The target is PTS sugar transporter subunit IIB from Bacillales.

Target sequence: MKLLLVCSAGMSTSILVNKMQQAAAENDVTAEIHAIAESDLQQHVEGSDVVLIGPQIRYLEKNIRQTVEPFGVKCDVMDQSAFGMMRGDQILEQARQLMK

Starting nanobody, numbered sequentially rather than by an antibody scheme: QVQLQESGGGLVQAGGSLRLSCAASGNISNIFLEGWYRQAPGKERELVAGIFSNGTTLYADSVKGRFTISRDNAKNTVYLQMNSLKPEDTAVYYCAVIIDDDDDSGGDGLYWGQGTQVTVSS

Backbone model:
């Protein structure tokens, strides 16, 4: 699974990506996880399976969905409770449920 | 090293209001979310409200329309105005911050205050 986390420009979610990678390893899930800025989405969306939108940029949800739809990429906004608790395992599971 | 000082908790009648305050000090330059969380007896800690550095806000569905989070940047203080309080809002309320920190200090990115009790009587 190739997963893009779309965040604010100039912000890093490296701690969240690390927690999600740890959850993937602990559960034997094959996942390629990248955090990118919304401005870079067009360059990375092709070949991705899932895009999760950061809650801090939820106001861009419509634009992001329009960008990813032509590529058949699954898209959702990150669960705000899981994000607020930095639950990388729950955010990874949200992405996996979108693939089903 | 972030220091969080919570205040404003207490006992209030159902339908009443309280205002919680959280003053942050120390190394606060990398905070990207400041929030209020709560833990009722026998329950897990949950996000109540948060405010991002870009001003975007989050609210749990159970508090939307009743609680308002706001920020005073001059005081490095975040407030939670709690209106129309219900007995179900009874919990210890924690201020917390999420810091985007790449250093290998072993943190989970969340830094917690000491908690303040809110009790809503019927």
């Amino acid at each position: 699974m190739k997963l893009l986390l779309v965040c604010s420009a100039g912000m890093s979610t490296s701690i969240l990506v690390n927690k999600m990678q740890q959850a993937a390893a602990e559960n034997d899930v094959t996942a390629e996880i990248h955090a990118i800025a919304e401005s870079d989405l067009q360059q990375h969306v092709e070949g991705s399976d899932v895009v999760l939108i950061g809650p801090q940029i939820r106001y861009l949800e419509k634009n992001i969905r329009q960008t990813v739809e032509p590529f058949g990429v699954k898209c959702d906004v990150m669960d705000q409770s899981a994000f607020g608790m930095m639950r990388g395992d729950q955010i990874l599971e949200q992405a996996r449920q979108l693939m089903k | 090293q972030v220091q969080l000082q919570e205040s404003g908790g207490g006992l209030v009648q159902a339908g009443g209001s309280l205002r919680l305050s959280c003053a942050a000090s120390g190394n606060i330059s990398n905070i990207f979310l400041e929030g209020w969380y709560r833990q009722a007896p026998g329950k897990e800690r949950e996000l109540v409200a948060g405010i991002f550095s870009n001003g975007t806000t989050l609210y749990a569905d159970s508090v939307k329309g009743r609680f308002t989070i706001s920020r005073d940047n001059a005081k490095n203080t975040v407030y939670l105005q709690m209106n129309s309080l219900k007995p179900e809002d009874t919990a210890v309320y924690y201020c917390a911050v999420i810091i985007d920190d790449d250093d290998d200090s072993g943190g989970d990115g969340l830094y917690w205050g000491q908690g303040t009790q809110v009790t809503v009587s019927s």

All structures and binding changes here are computational predictions, not experimental observations.

The binder's CDR2 residue Phe52 rests against target Pro55, Gln56 and Phe83, while its Asn54 and Asp100 hydrogen-bond to the backbones of target Gln56 and Ser12, respectively. What does F52Y/N54Y/D100W do?

It is predicted to be strongly deleterious, and the starting design remains the running best. No reliable binding arrangement emerges. Large rings may fit poorly where small polar groups meet the target's backbone, though the three effects cannot be separated.

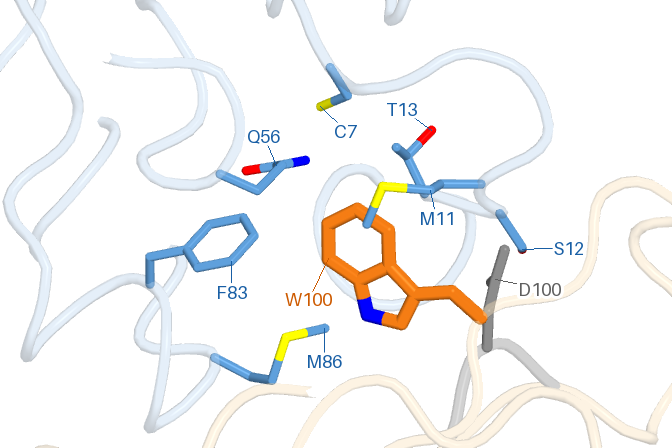
D100W near target Ser12 and Thr13, with the old side chain gray, the new one orange and target residues blue. Each close-up shows one of several predicted models, with close polar atoms joined by dashes; the text goes by what most predictions agree on, which may be fewer bonds.

Binder Ser53 has no steady partner, Tyr59 bonds through its backbone to target Gln80, and CDR3 residue Leu110 lies against target Met85 and Met86. How does S53P/Y59L/L110F fare?

The variant is predicted to be beneficial and becomes the running best. Pro53 reaches target Met11, Leu59 keeps the backbone bond, and Phe110 contacts both methionines, whose flexible sulfur-containing chains generally suit aromatic rings. Binder Phe32 gains contact with target Thr13 and Asp100 bonds to target Ser14, although binder Trp112 leaves Met85. Improved nonpolar packing may contribute.

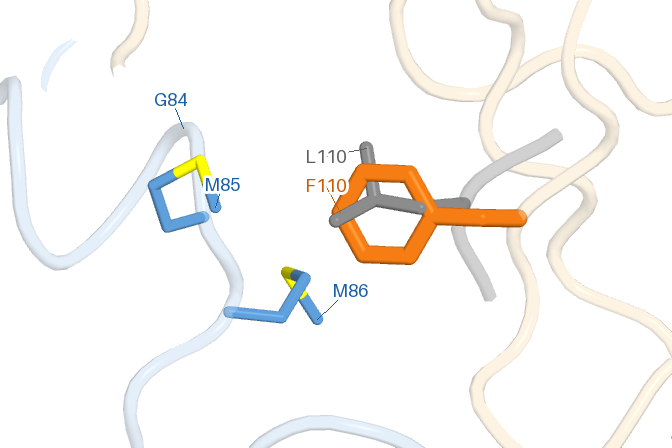
L110F beside target Met85 and Met86.

Binder Leu58 contacts target Pro55. In CDR3, Asp108 grazes target Ile15 and Lys19, and Gly109 grazes Ile15. What follows from L58A/D108T/G109D?

A large loss of binding is predicted, with no dependable placement on the target. Alanine may leave a nonpolar gap, and aspartate puts charge near a hydrocarbon side chain.

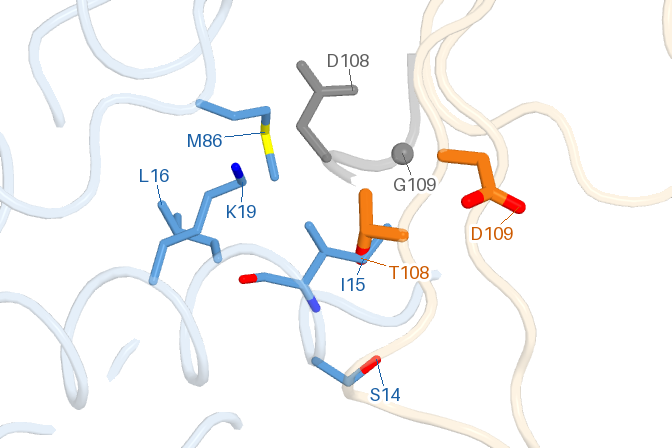
D108T/G109D superimposed on the earlier pose, near target Ile15 and Lys19.

In CDR1, binder Phe32 touches target Thr13, Phe83 and Met86. Binder Leu59 bonds to target Gln80, and Ile98 in CDR3 meets target Met86. What is the effect of F32V/L59F/I98Q?

These replacements are predicted to be helpful together and enter the running best. Val32 retains only Phe83, and Phe59 just brushes Gln80. Gln98 keeps Met86 while hydrogen-bonding to the backbones of target Phe83 and Gly84. Binder Asp100 adds backbone bonds to target Thr13 and Ile15, perhaps because the smaller valine lets it settle closer.

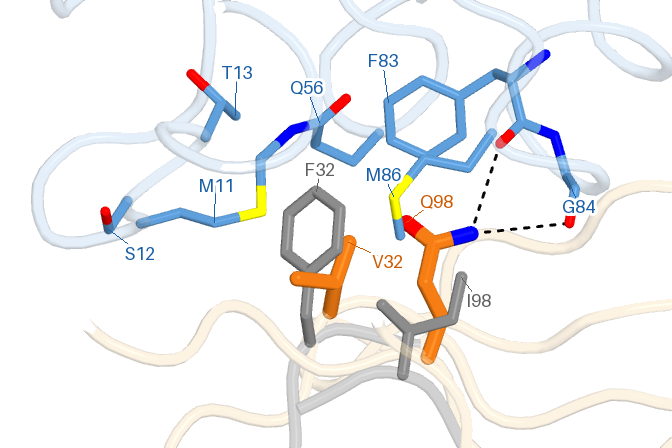
F32V/I98Q near target Thr13, Phe83, Gly84 and Met86.

Binder Asn54 bonds to the target's Gln56 backbone, Leu58 lies against target Pro55 and Gln80, and Gln98 has the bonds just described. How does N54S/L58A/Q98Y compare?

The prediction is strongly deleterious, leaving the binder's position uncertain. Serine and alanine may fall short of their partners, while tyrosine may be too bulky beside the target's backbone.

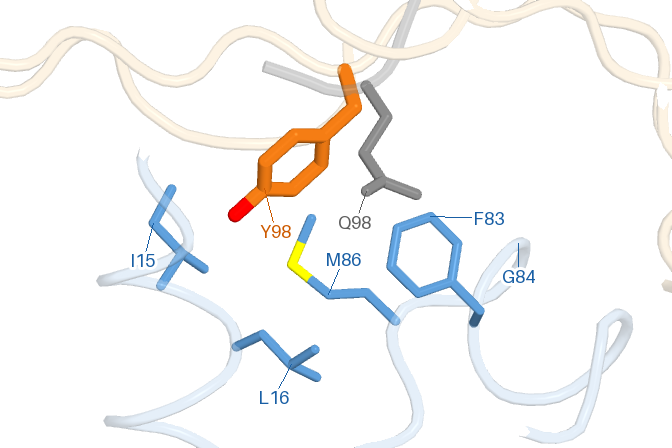
Q98Y superimposed on the earlier pose, near target Phe83, Gly84 and Met86.

N54L/L58F/F110L also alters the binder's contacts with target Gln56, Pro55 and Gln80, along with the ring against Met85 and Met86. What happens?

This set is predicted to be very harmful, and no credible complex forms. Leu110 was compatible with the starting interface, so suspicion falls more on Leu54, which cannot form a side-chain hydrogen bond, and on the broader Phe58.

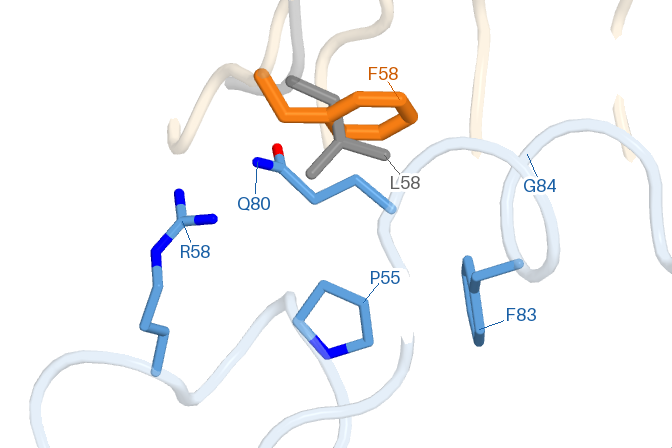
L58F superimposed on the earlier pose, near target Pro55 and Gln80.

Binder Asn54 and Thr56 both bond to the backbone of target Gln56, with Thr56 also nestled against it. Binder Ser105 has no regular partner. What does N54D/T56S/S105Y bring?

It is predicted to be deleterious. Asp54 bonds to the Gln56 side chain instead, Ser56 keeps only a faint contact, and Tyr105 skims target Ile15. Despite some gains elsewhere, binder Val32, Leu47 and Phe52 lose contact with target Phe83, Gly84 and Pro55, respectively. Unlike asparagine, charged aspartate cannot donate a side-chain hydrogen bond, which may loosen CDR2.

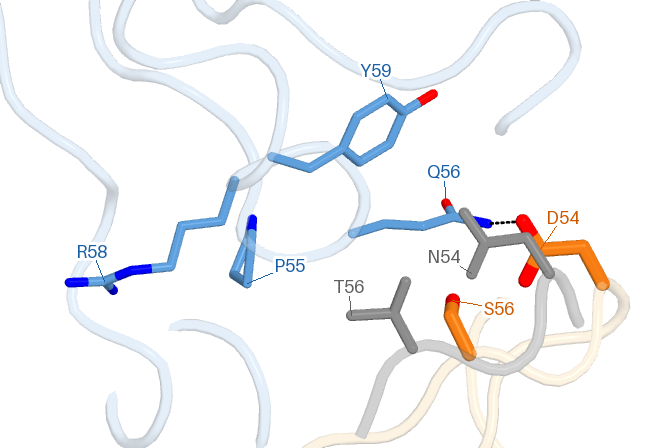
N54D/T56S near target Pro55 and Gln56.

Binder Phe52 sits against target Pro55, Gln56 and Phe83. Its Asp100 hydrogen-bonds along target Ser12 to Ile15, and Asp101 brushes Ser14 and Ile15. How does F52L/D100Y/D101Y turn out?

Predicted binding falls sharply, without a trustworthy pose. Asp100 sits at the start of a target helix, where exposed backbone NH groups typically welcome a carboxylate. Tyrosine probably cannot reproduce that network, and leucine loses the flat face of Phe52.

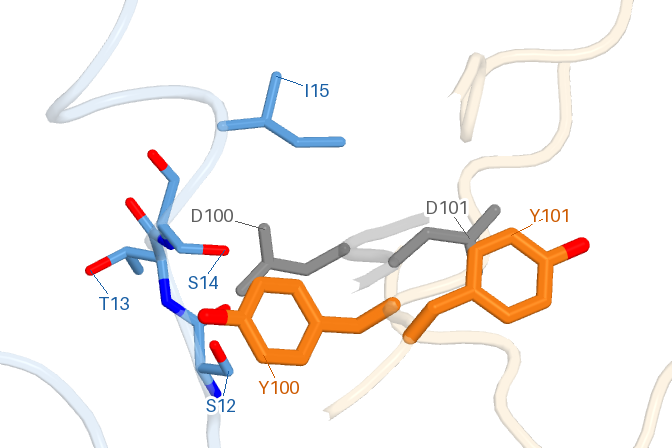
D100Y/D101Y superimposed on the earlier pose, near target Ser12 to Ile15.

Binder Thr57 bonds through its backbone to target Arg58, Leu58 touches target Pro55 and Gln80, and Asp103 makes no lasting contact. What comes of T57N/L58N/D103S?

The variant is predicted to be highly harmful and cannot be docked with confidence. Asparagine is close to leucine in size but polar, so it may suit the Pro55 ring poorly.

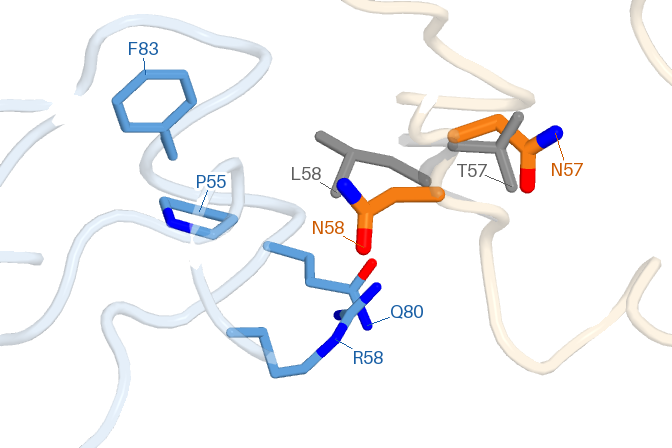
T57N/L58N superimposed on the earlier pose, near target Pro55, Arg58 and Gln80.

L58P/D100W/G109D replaces the binder's leucine against target Pro55 and Gln80, its aspartate along Ser12 to Ile15, and a glycine grazing Ile15 and Met86. What is the result?

The combination is predicted to be severely deleterious, with no convincing bound arrangement. Proline could distort the CDR2 backbone, and tryptophan removes the carboxylate from the helix end. Either might suffice.

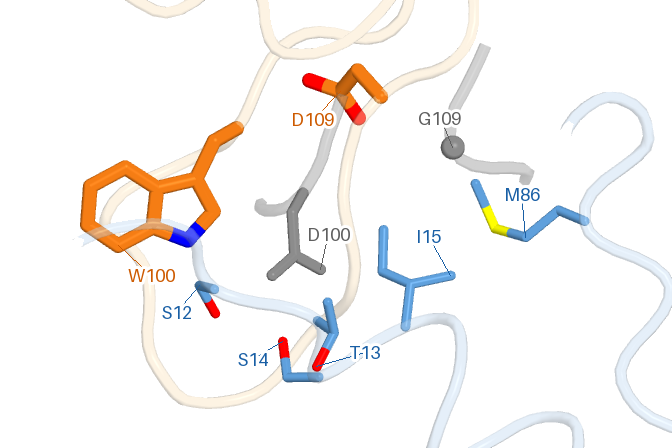
D100W/G109D superimposed on the earlier pose, near target Ser12 to Ile15 and Met86.

Binder Ile99 and Gly109 lightly touch target Ile15 and Met86, while Asn54 bonds to the target's Gln56 backbone. How does N54D/I99T/G109S perform?

It is predicted to be very harmful. The binder shifts, none of the new residues holds a steady contact, and its Thr56 loses the bond to Gln56. Both Asp54 variants thus lose backbone bonds there, suggesting that the amide matters.

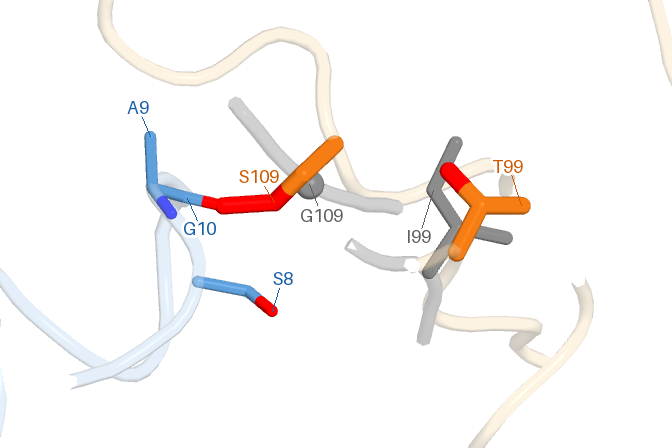
I99T/G109S near target Ser8, Ala9 and Gly10, with the old binder overlaid on the new pose.

Binder Thr56 bonds to target Gln56, Asp100 engages target Ser12 to Ile15, and Asp101 skims Ser14 and Ile15. What does T56N/D100S/D101H do?

A strongly deleterious effect is predicted. Asn56 preserves the backbone bond, but Ser100 only grazes Ser14 and His101 only grazes Ile15. The binder moves, and its Val32 leaves target Phe83. A small polar group apparently does not stand in for the carboxylate.

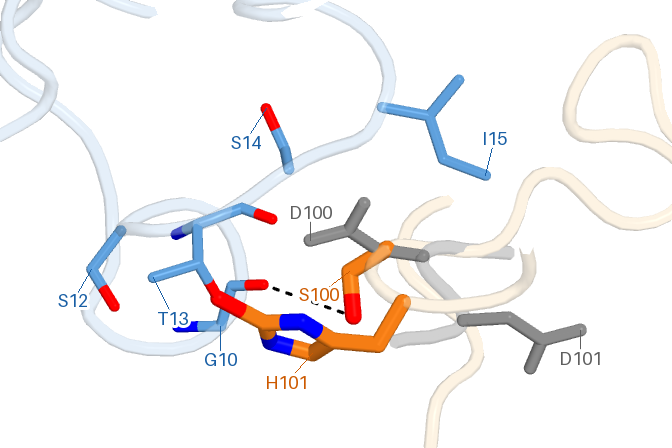
D100S/D101H near target Ser12 to Ile15.

Binder Thr57 has a backbone bond to target Arg58, Gln98 bonds to target Phe83 and Gly84 while touching Met86, and Asp102 lacks a steady partner. How does T57L/Q98I/D102I fare?

This variant is predicted to be beneficial and takes over as the running best. Leu57 has no steady contact, Ile98 retains only Met86, and Ile102 brushes target Ser14. Binder Phe59 gains a backbone bond to target Gln80, while Leu47 loses target Gly84 and Asp100 loses one bond to Ser14. The contacts do not explain the improvement, but the Gln98 bonds appear dispensable.

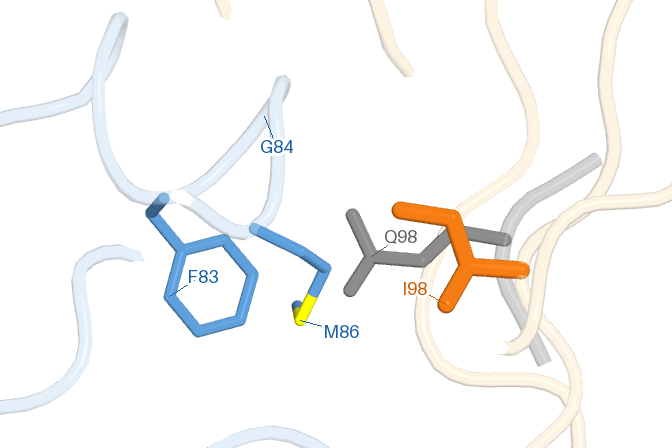
Q98I beside target Phe83, Gly84 and Met86.

Binder Val32 meets target Phe83, Pro53 brushes target Met11, and Asp100 holds target Ser12 to Ile15. What follows from V32F/P53G/D100E?

The replacements are predicted to be very harmful. The binder adopts a different pose, with Phe32 against target Pro55, Gln56, Gln80 and Phe83, Gly53 out of contact, and Glu100 merely grazing Gln56. Glutamate keeps the charge, so precise reach may matter too, though the other replacements could drive the move.

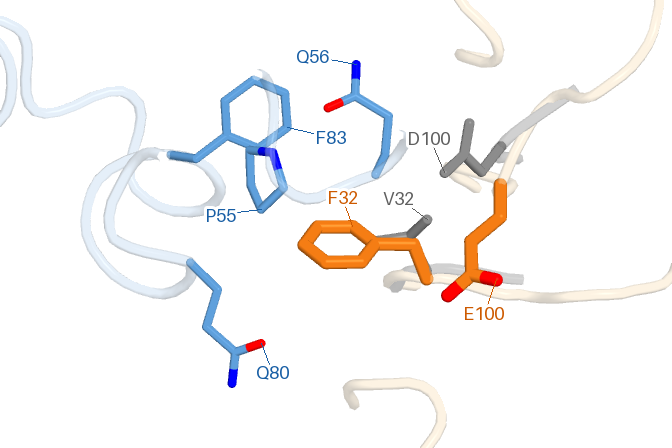
V32F/D100E near target Pro55, Gln56, Gln80 and Phe83, with the old binder overlaid on the new pose.

T56S/D100F/G107K alters the binder's threonine against target Gln56, its aspartate along Ser12 to Ile15, and a glycine with no steady partner. What happens?

It is predicted to be deleterious. Ser56 keeps the threonine's contacts, and Lys107 finds no partner. Phe100 trades hydrogen bonds for packing against target Met11 and Ile15, while binder Leu47 and Leu58 gain contacts. The extra packing probably fails to repay the lost bonds.

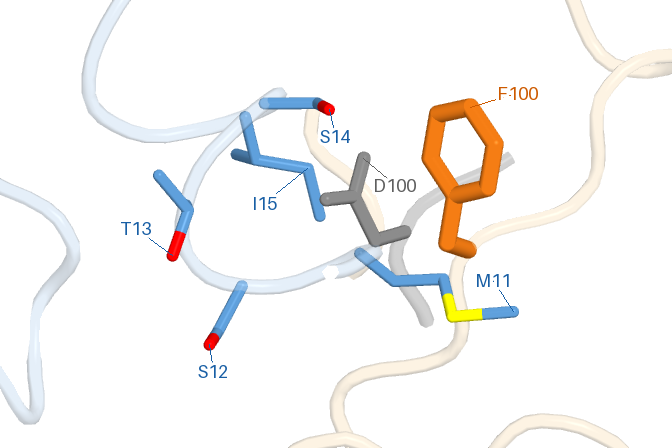
D100F near target Met11 to Ile15.

Binder Phe52 contacts target Pro55, Gln56 and Phe83, Ile99 grazes target Ile15, and Asp100 bonds at the helix end. How does F52S/I99E/D100Y compare?

The prediction is severely harmful, with the bound position unresolved. Serine probably leaves the aromatic contact site unfilled, and moving the negative charge to position 99 does not rescue the variant.

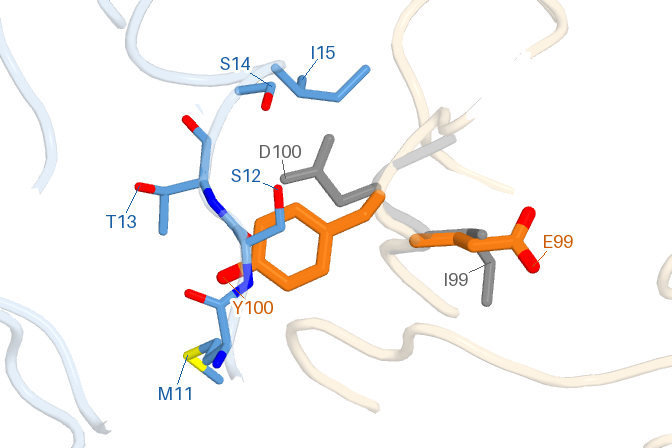
I99E/D100Y superimposed on the earlier pose, near target Met11 to Ile15.

Binder Thr56 bonds to and leans on target Gln56, while Ile99 and Gly109 skim target Ile15. What is the effect of T56A/I99V/G109P?

It is predicted to be neutral and is not carried forward. Ala56 still touches Gln56 without the bond, Val99 has no steady contact, and Pro109 meets target Ile15 and Lys19. Binder Leu47 and Leu58 gain packing, and Asp100 adds a bond to target Ser14 while packing less against Thr13. Either the Thr56 hydroxyl matters little or these gains offset its loss.

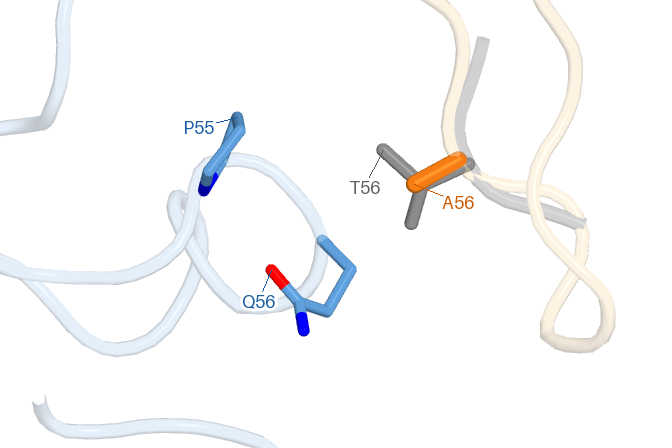
T56A beside target Pro55 and Gln56.

Binder Leu33 lightly touches target Gly84, Asp101 touches Ile15 just as faintly, and Asp108 grazes Ile15 and Lys19. What does L33F/D101Y/D108S bring?

The variant is predicted to be harmful. Phe33 reaches target Phe83 as binder Val32 loses it, Tyr101 has no steady partner, and Ser108 rests against Ile15. Binder Asp100 again gains a Ser14 bond and loses Thr13 packing. The new ring may crowd Val32, or removing acidic residues near target Lys19 may cost attraction.

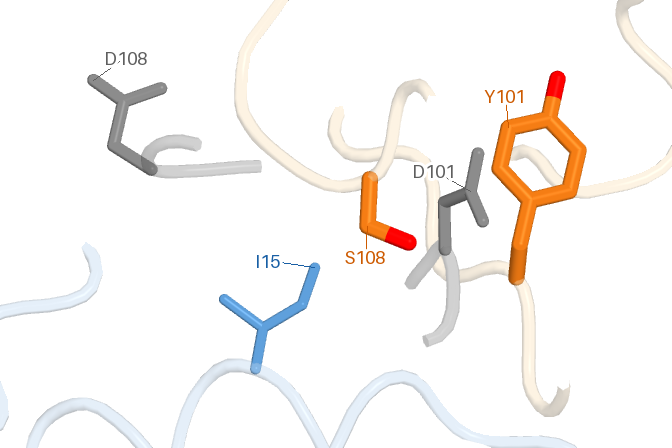
D101Y/D108S near target Ile15, with the old binder overlaid on the new pose.

The best design overall is the one produced by T57L/Q98I/D102I. It differs from the start by F32V/S53P/T57L/Y59F/D102I/L110F and is predicted to bind far better, with a confidently modelled interface.

Final sequence: QVQLQESGGGLVQAGGSLRLSCAASGNISNIVLEGWYRQAPGKERELVAGIFPNGTLLFADSVKGRFTISRDNAKNTVYLQMNSLKPEDTAVYYCAVIIDDIDDSGGDGFYWGQGTQVTVSS

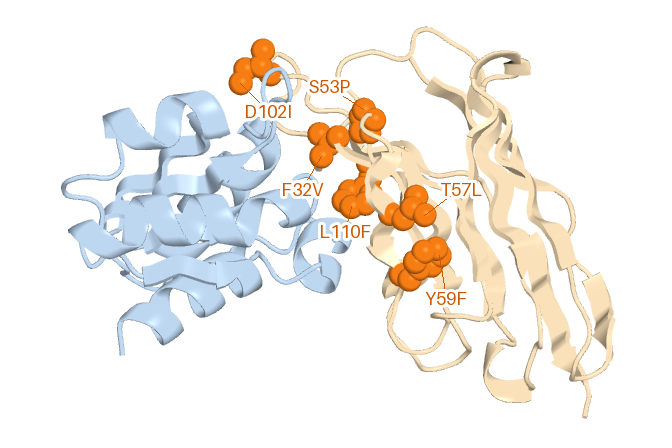
The final complex, with the target pale blue, the binder pale orange and side chains that differ from the start as orange spheres.

The predictions favor a short carboxylate at binder position 100, bonded along target Ser12 to Ile15. In CDR2, they favor aromatic Phe52 against target Pro55, Gln56 and Phe83, the Asn54 amide at the Gln56 backbone, and aliphatic Leu58 near Pro55 and Gln80. Every variant replacing one of these four fares worse, although each carries other replacements too.

Around target Phe83 to Met86, the predictions favor mostly nonpolar packing from binder Val32, Ile98 and Phe110, with framework Tyr37 bonding to the Gly84 backbone and touching Met85. Binder position 59 bonds through its backbone and accepts several side chains, while position 56 can accommodate alanine. The predictions argue against aromatic rings at 54 or 100, against shrinking Phe52 or adding a hydroxyl to it, and against making Leu58 smaller, bulkier or polar.